User: The target is a bacterial NUDIX domain-containing protein.

Target sequence: MAISDYLKDLRSKVGHQLLHIPSVAAIVRDEKNRILLQKTSEDVWSLPAGAIELGETPAQAVIREVWEETNLIVRPRRVAGVFGGENGFHFKYKNGDAVEYVVILFECETVGGELGGRNDETFELEYFPPEKMPKLPINYPHELFLHSADKTYFEWNEKWLEELK

Starting minibinder sequence: GVKVLFPPSPELQIEIEKLEKILNKAQAAERDSKKYEKYREELKKRAKKVQKEFGVSVVLVRQHDGRLVLVMRRLLR

Predicted starting complex, target first:
Amino acid sequence: MAISDYLKDLRSKVGHQLLHIPSVAAIVRDEKNRILLQKTSEDVWSLPAGAIELGETPAQAVIREVWEETNLIVRPRRVAGVFGGENGFHFKYKNGDAVEYVVILFECETVGGELGGRNDETFELEYFPPEKMPKLPINYPHELFLHSADKTYFEWNEKWLEELK
Amino acid sequence: GVKVLFPPSPELQIEIEKLEKILNKAQAAERDSKKYEKYREELKKRAKKVQKEFGVSVVLVRQHDGRLVLVMRRLLR
Repeated sequence: MAISDYLKDLRSKVGHQLLHIPSVAAIVRDEKNRILLQKTSEDVWSLPAGAIELGETPAQAVIREVWEETNLIVRPRRVAGVFGGENGFHFKYKNGDAVEYVVILFECETVGGELGGRNDETFELEYFPPEKMPKLPINYPHELFLHSADKTYFEWNEKWLEELK
Repeated sequence: GVKVLFPPSPELQIEIEKLEKILNKAQAAERDSKKYEKYREELKKRAKKVQKEFGVSVVLVRQHDGRLVLVMRRLLR
């Protein structure tokens, strides 16, 4: 995943300190309800995804990331879910950089382009039936891939209200 | 096959043909996971070399009908 000039500059000033990074990811379906995944040179399957750059709306970011990684032009249709927090979205990279992502996951419709890469980081692209999807680095609820729904998912635990007394 | 989205040089055309041979072996081996992974890794290694040497992207795409296609495009710089 390419790092923006903003993030590079921030890292030069704060070092490896934990950074809170707003990001987007895309569910891109084909006509058989299969989900588009990309595989990088690190041999990990993931959704098309990346950080939101300064000045972008989340919708602009997801359009750009899908285009850069897959050459598809997509129209975001709705927010499928919002994700974050320490459990599952906190990462420490080999270089020592610590990050915690907030991910806005979009359901997207393909409106143009043909599968291919526009960068040298994506090696493989494939649509998977939801039941045959490989394990993803971020553990999204599987039901989000089974079919498109009208509701936006967010993680909720009633105990969180109890912590406020 | 190899889908090239720009006119390749004669030198790149040689590499495209090598990539296509490996791709065809991978396609023929799709029912043998060990052979498929062998050729996929060989393809990945050669694709990386071609990307670096010629400033192109090389992406393996599985079509809806199961066919494998390599898509080659000039890198945006």

All structures and outcomes here are a structural model's predictions, plausible but untested by experiment.

What happens with aspartate in place of Val61, which sits on the binder's second strand against the target's Leu115 and Leu125?

Reply: The modelled interaction gets much weaker, so the starting design remains the incumbent, the best so far. The binder cannot be placed reliably on the target. Burying a charge between two leucines is probably too costly.

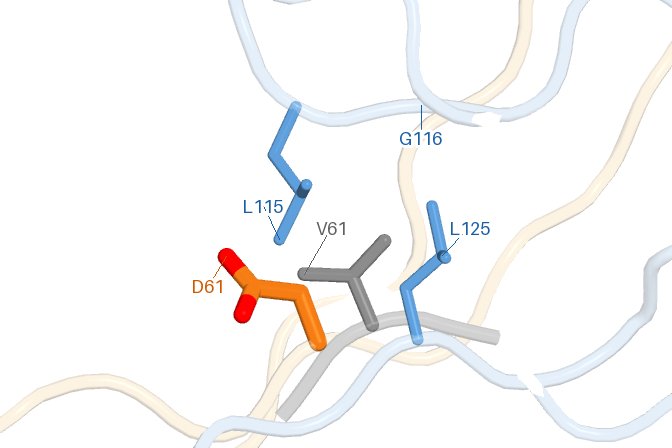
Aspartate (orange) in place of binder Val61 (gray), with target Leu115, Gly116 and Leu125 (blue). Only one of the repeated predictions is pictured each time, with dashes for its possible hydrogen bonds; some don't hold up in repeat predictions, and the text doesn't count them.

User: Binder Arg62 pairs its backbone with target Leu125 and forms a salt bridge with target Glu126. What about glutamate in its place?

Reply: This candidate's modelled interaction is far weaker, and the incumbent stays. No dependable bound arrangement emerges, but the charge reversal likely turns attraction to Glu126 into repulsion, right beside the backbone pairing.

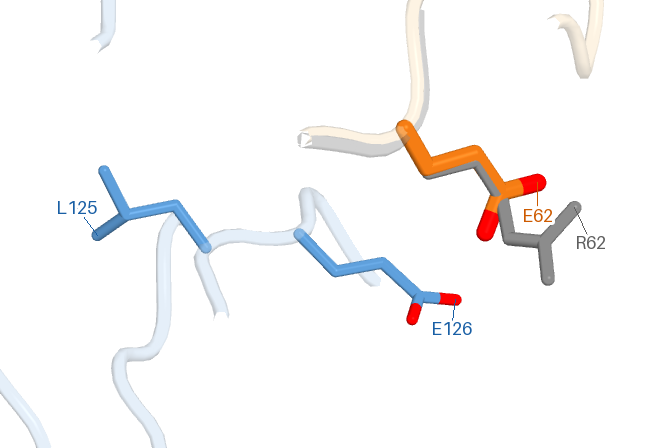
Glutamate in place of binder Arg62, with target Leu125 and Glu126.

User: And threonine in place of Val59? That second-strand valine lies against the target's Gly116, Gly117, Thr122, Glu124 and Leu125.

Reply: The modelled interaction gets stronger, making this the incumbent. Threonine still touches both glycines and Leu125, and adds a hydrogen bond to the target's Gly117 backbone. Elsewhere, binder Gln51 gains one to the backbone of target Asp120. Threonine probably suits this spot by keeping valine's shape while offering a hydroxyl to exposed loop backbone.

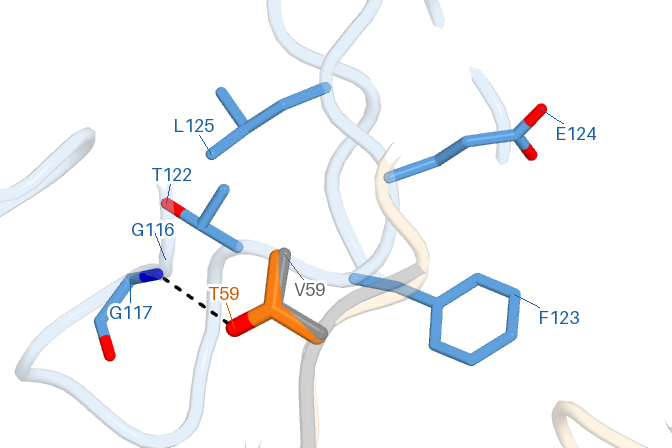
Threonine in place of binder Val59, with target Gly116, Gly117 and Thr122 through Leu125.

User: Leu5, in a binder loop, has no consistent contact with the target. What does histidine in its place do?

Reply: It strengthens the modelled interaction and is carried forward with Thr59. The histidine only grazes target Glu114, while binder Ser57 now meets target Arg118 and binder Leu76 meets target Glu68. Its own contact hardly explains the gain, which may be indirect.

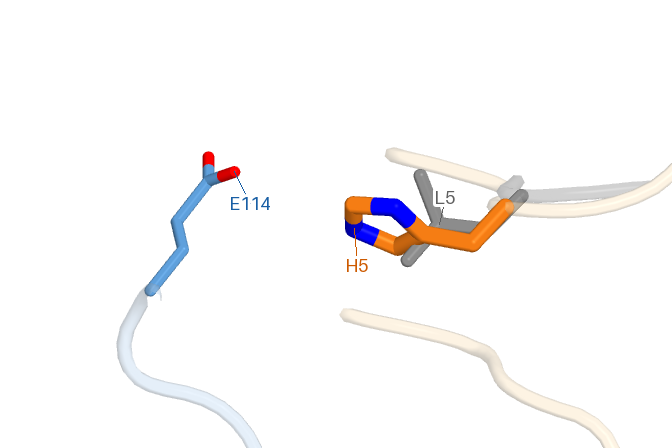
Histidine in place of binder Leu5, with target Glu114.

User: How about lysine in place of Gln51, the binder's second-helix residue that touches target Asp120 and hydrogen-bonds to its backbone?

Reply: The modelled interaction is about the same, so Gln51 stays. Lysine still touches Asp120 but loses the hydrogen bond and forms no salt bridge there. One does appear between binder Arg31 and target Glu126, so small changes may offset each other.

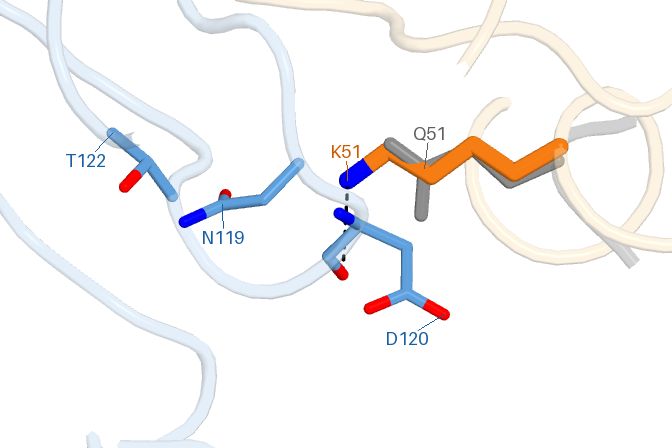
Lysine in place of binder Gln51, with target Asn119, Asp120 and Thr122.

User: What if phenylalanine goes in place of binder Val61, against the target's Leu115 and Leu125?

Reply: The modelled interaction gets weaker, and valine is kept. The ring touches both leucines, and binder Arg31 and His64 gain polar contacts with target Glu126 and Asp30, respectively. Those contacts do not explain the decline; the ring may be too bulky to sit comfortably beside the paired strands.

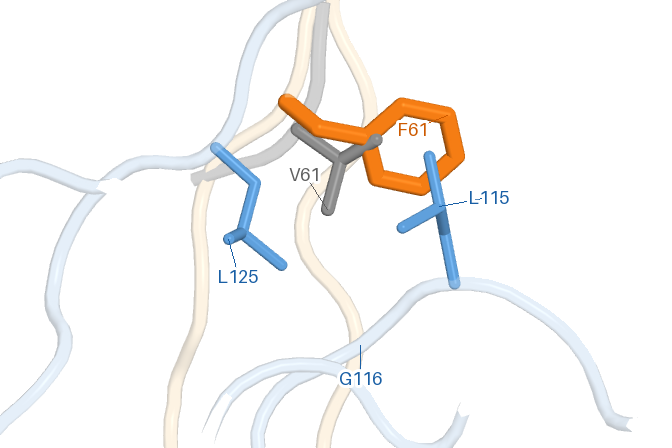
Phenylalanine in place of binder Val61, with target Leu115, Gly116 and Leu125.

User: Glu41, on the binder's second helix, lies near the similarly charged target Asp43. How does histidine in its place fare?

Reply: With this substitution the modelled interaction grows stronger, and His41 joins Thr59 and His5 in the incumbent. Histidine scarcely contacts Asp43, so the likely benefit is relief from repulsion. The salt bridge from binder Arg31 to target Glu126 also appears, though it has accompanied candidates that bring no gain.

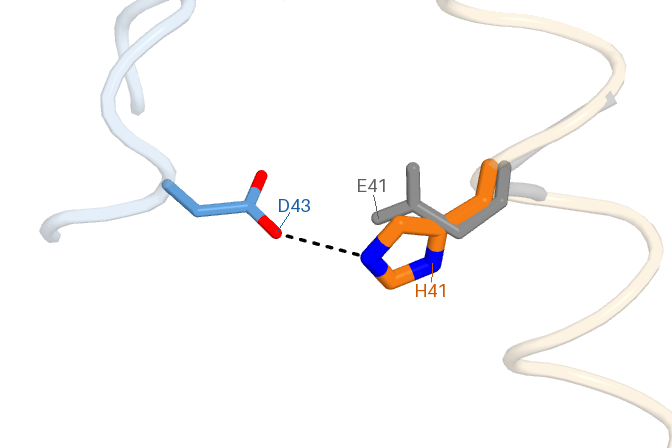
Histidine in place of binder Glu41, with target Asp43.

User: What about glycine in place of His64? This binder loop residue hydrogen-bonds to target Arg34 and rests against it and target Tyr127.

Reply: The strength of the modelled interaction hardly changes, and the incumbent stands. Glycine retains only a glancing contact with Arg34, while binder Lys44 settles against target Ser41. The histidine's contacts seem to contribute little.

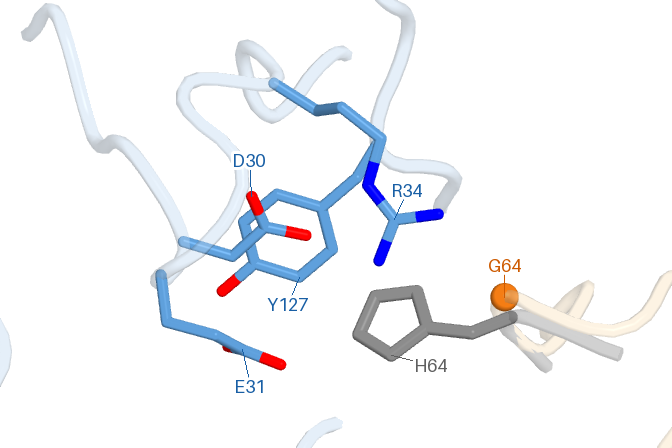
Glycine in place of binder His64, with target Asp30, Glu31, Arg34 and Tyr127.

User: And leucine in place of Val58, which only brushes target Thr122 and Phe123 from the binder's second strand?

Reply: The modelled interaction holds level, so valine remains. Leucine makes the same faint contacts, with a few shifts elsewhere. Side chains alternate sides along a strand, and this one probably points away from the surface that binder Thr59 and Val61 engage.

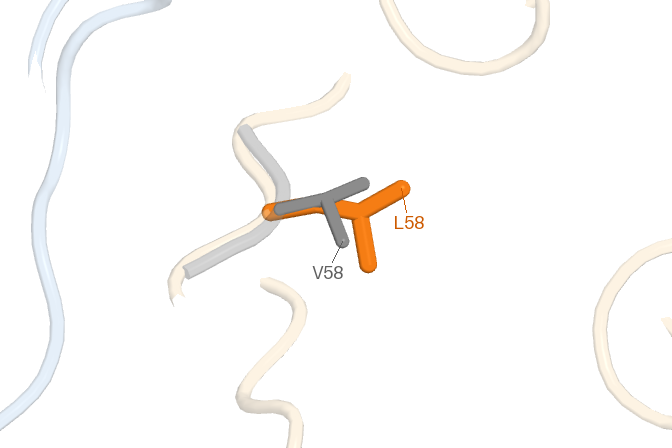
Leucine in place of binder Val58, with no target residue near enough to show.

User: Arg73, on the binder's third strand, hydrogen-bonds to the backbone of target Glu114 and Gly116. It also touches target Asn71 and Arg118, despite the latter's positive charge. What does valine in its place do?

Reply: It makes the modelled interaction much weaker, and arginine stays. Valine hardly reaches target Gly117 and Arg118. Binder Gln51 and Leu75 also lose contacts with target Asp120, as does binder Leu76 with target Glu68. A short, nonpolar side chain likely cannot secure this target loop.

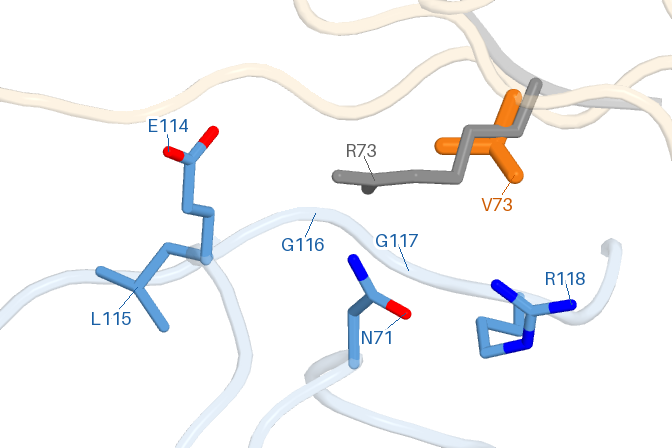
Valine in place of binder Arg73, with target Asn71 and Glu114 through Arg118.

User: Suppose alanine goes in place of Ser57, on the binder's second strand. The serine hydrogen-bonds to the target's Gly117 backbone and touches its Arg118 and Asn119.

Reply: The modelled interaction is essentially unchanged, so the incumbent holds. Alanine loses the hydrogen bond but keeps both other contacts, and binder Leu76 gains a backbone hydrogen bond with target Arg118. The hydroxyl appears dispensable, or the new bond compensates.

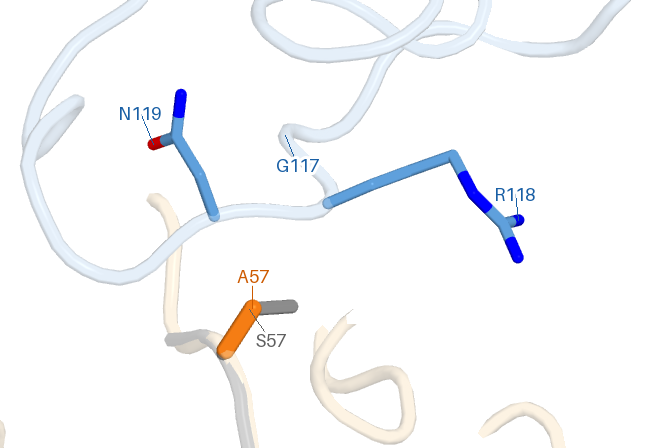
Alanine in place of binder Ser57, with target Gly117, Arg118 and Asn119.

User: What about glutamine in place of that Ser57, beside the same target loop residues?

Reply: Here the modelled interaction weakens, and serine is retained. Glutamine hydrogen-bonds to the backbone of target Asn119 and Thr122, but binder Gln51 lets go of target Asp120, and binder Thr59 no longer nestles against target Gly117. The longer side chain probably disturbs its neighbours' fit more than its new bonds repay.

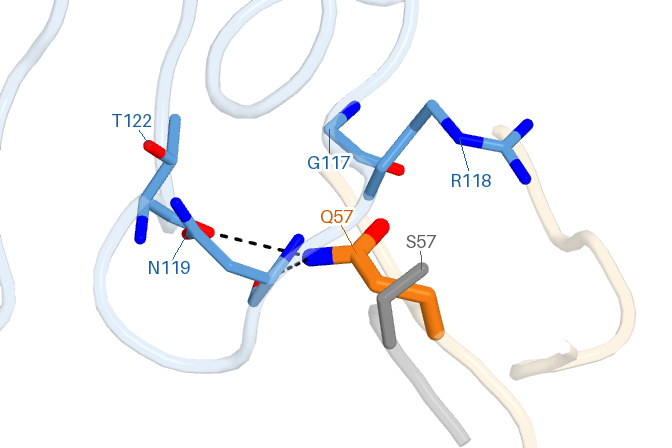
Glutamine in place of binder Ser57, with target Gly117, Arg118, Asn119 and Thr122.

User: How does histidine do in place of binder Arg73, given the arginine's bonds to the target's Glu114 and Gly116 backbone?

Reply: The modelled interaction comes out about even, leaving the incumbent in place. Histidine gives up those bonds but lies against target Arg118 and hydrogen-bonds to it. Compared with valine, this suggests that a polar hold on the loop matters and can take different forms. Less charge repulsion may also help.

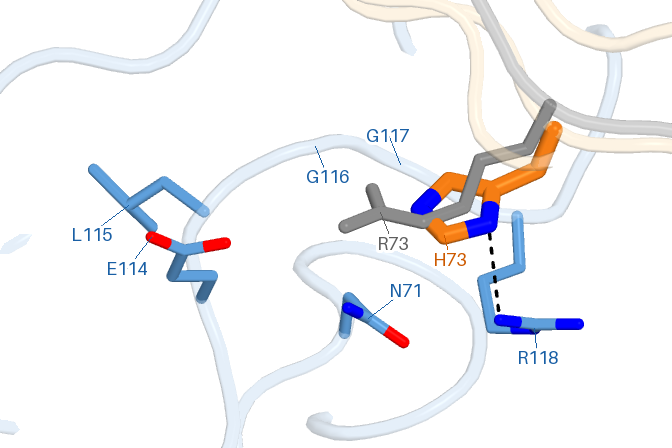
Histidine in place of binder Arg73, with target Asn71 and Glu114 through Arg118.

User: Arg40, on the binder's second helix, forms salt bridges with target Asp43 and Glu124, near the positive target Lys39. What happens with tyrosine in its place?

Reply: The modelled interaction gets neither clearly stronger nor weaker, so Arg40 stays. Tyrosine hydrogen-bonds to target Lys39 and Glu124 and leans on target Phe123 and Glu124. These contacts, with reduced repulsion, plausibly balance the lost salt bridges and some lost packing elsewhere.

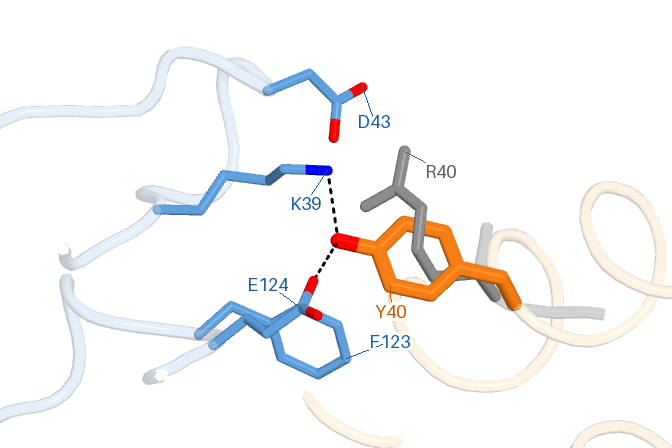
Tyrosine in place of binder Arg40, with target Lys39, Asp43, Phe123 and Glu124.

User: And glutamine in place of Leu76, the binder loop residue resting on target Trp67, Glu68 and Arg118?

Reply: That leaves the modelled interaction much as it is, and leucine remains. Glutamine makes no lasting target contact, which suggests the leucine's packing near the binder's tail adds little.

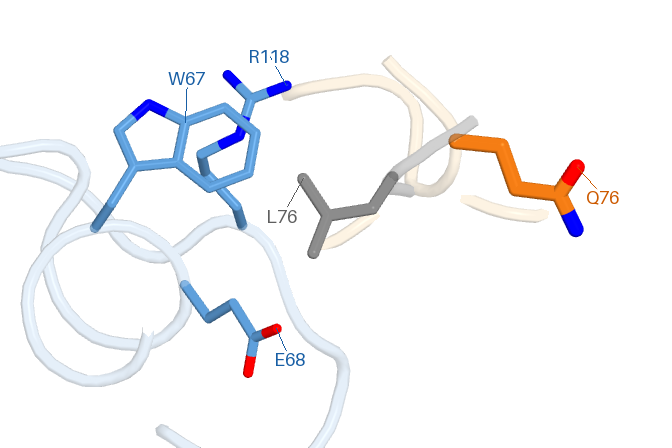
Glutamine in place of binder Leu76, with target Trp67, Glu68 and Arg118.

User: Binder Arg73 bonds to the target's loop backbone while sitting beside the like-charged target Arg118. What does glutamate in its place give?

Reply: A weaker modelled interaction, so the incumbent is kept. Despite its opposite charge, glutamate only skims target Arg118 and Gly117, and the backbone bonds disappear. Binder Leu43 and Thr59 also lose contact with target Phe123 and Glu124, respectively. Complementary charge alone seems unable to replace well-placed hydrogen bonding.

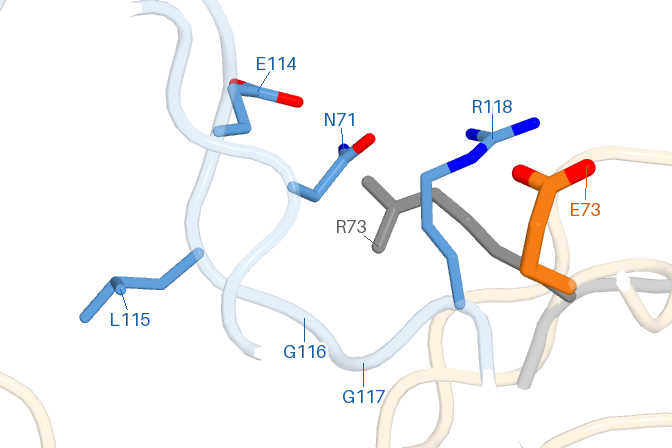
Glutamate in place of binder Arg73, with target Asn71 and Glu114 through Arg118.

User: What about threonine in place of binder Val61, where valine meets target Leu115 and Leu125?

Reply: The modelled interaction becomes weaker, and valine stays. Threonine keeps Leu115 but loses Leu125, and binder Arg62 loses its backbone pairing with that leucine. Binder Leu43 also parts from target Phe123. Since the shape is similar, the hydroxyl is the likely problem on this hydrophobic patch.

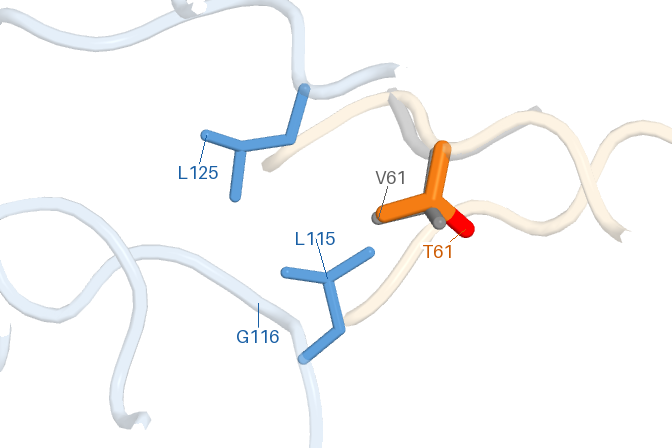
Threonine in place of binder Val61, with target Leu115, Gly116 and Leu125.

User: Which candidate is best overall?

Reply: The incumbent, with histidine in place of Leu5, histidine in place of Glu41 and threonine in place of Val59. Its modelled interaction is much stronger than the starting design's, and its interface is predicted with confidence.

Its sequence: GVKVHFPPSPELQIEIEKLEKILNKAQAAERDSKKYEKYRHELKKRAKKVQKEFGVSVTLVRQHDGRLVLVMRRLLR

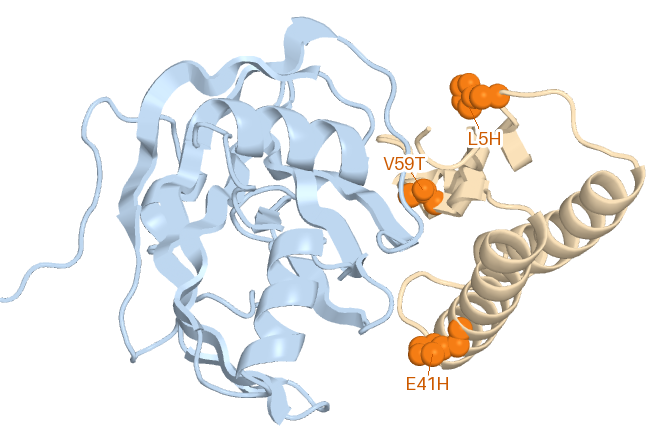
The whole complex, with the target pale blue, the binder pale orange and side chains that differ from the start as orange spheres.

User: What does this target want from a binder?

Reply: The predictions favor a binder strand whose Leu60 and Arg62 pair with the backbone of target Phe123 and Leu125. Along it, position 61 does best with compact, hydrophobic valine, and position 62 with a positive side chain facing target Glu126. Binder position 59 prefers threonine, whose hydroxyl can reach the target's Gly117 backbone, while position 57 favors something small, such as serine or alanine.

Binder position 73 favors a side chain that hydrogen-bonds to the target loop from Glu114 to Arg118, as arginine and histidine do. Histidine is also preferred to glutamate at binder position 41, near target Asp43, and to leucine at binder position 5, for less clear reasons. Binder positions 40, 51, 58, 64 and 76 each tolerate the one substitution tried.

In the binder, the predictions argue against acidic residues at 41, 62 and 73, a charged, polar or bulky residue at 61, a long side chain at 57 and a short, nonpolar one at 73.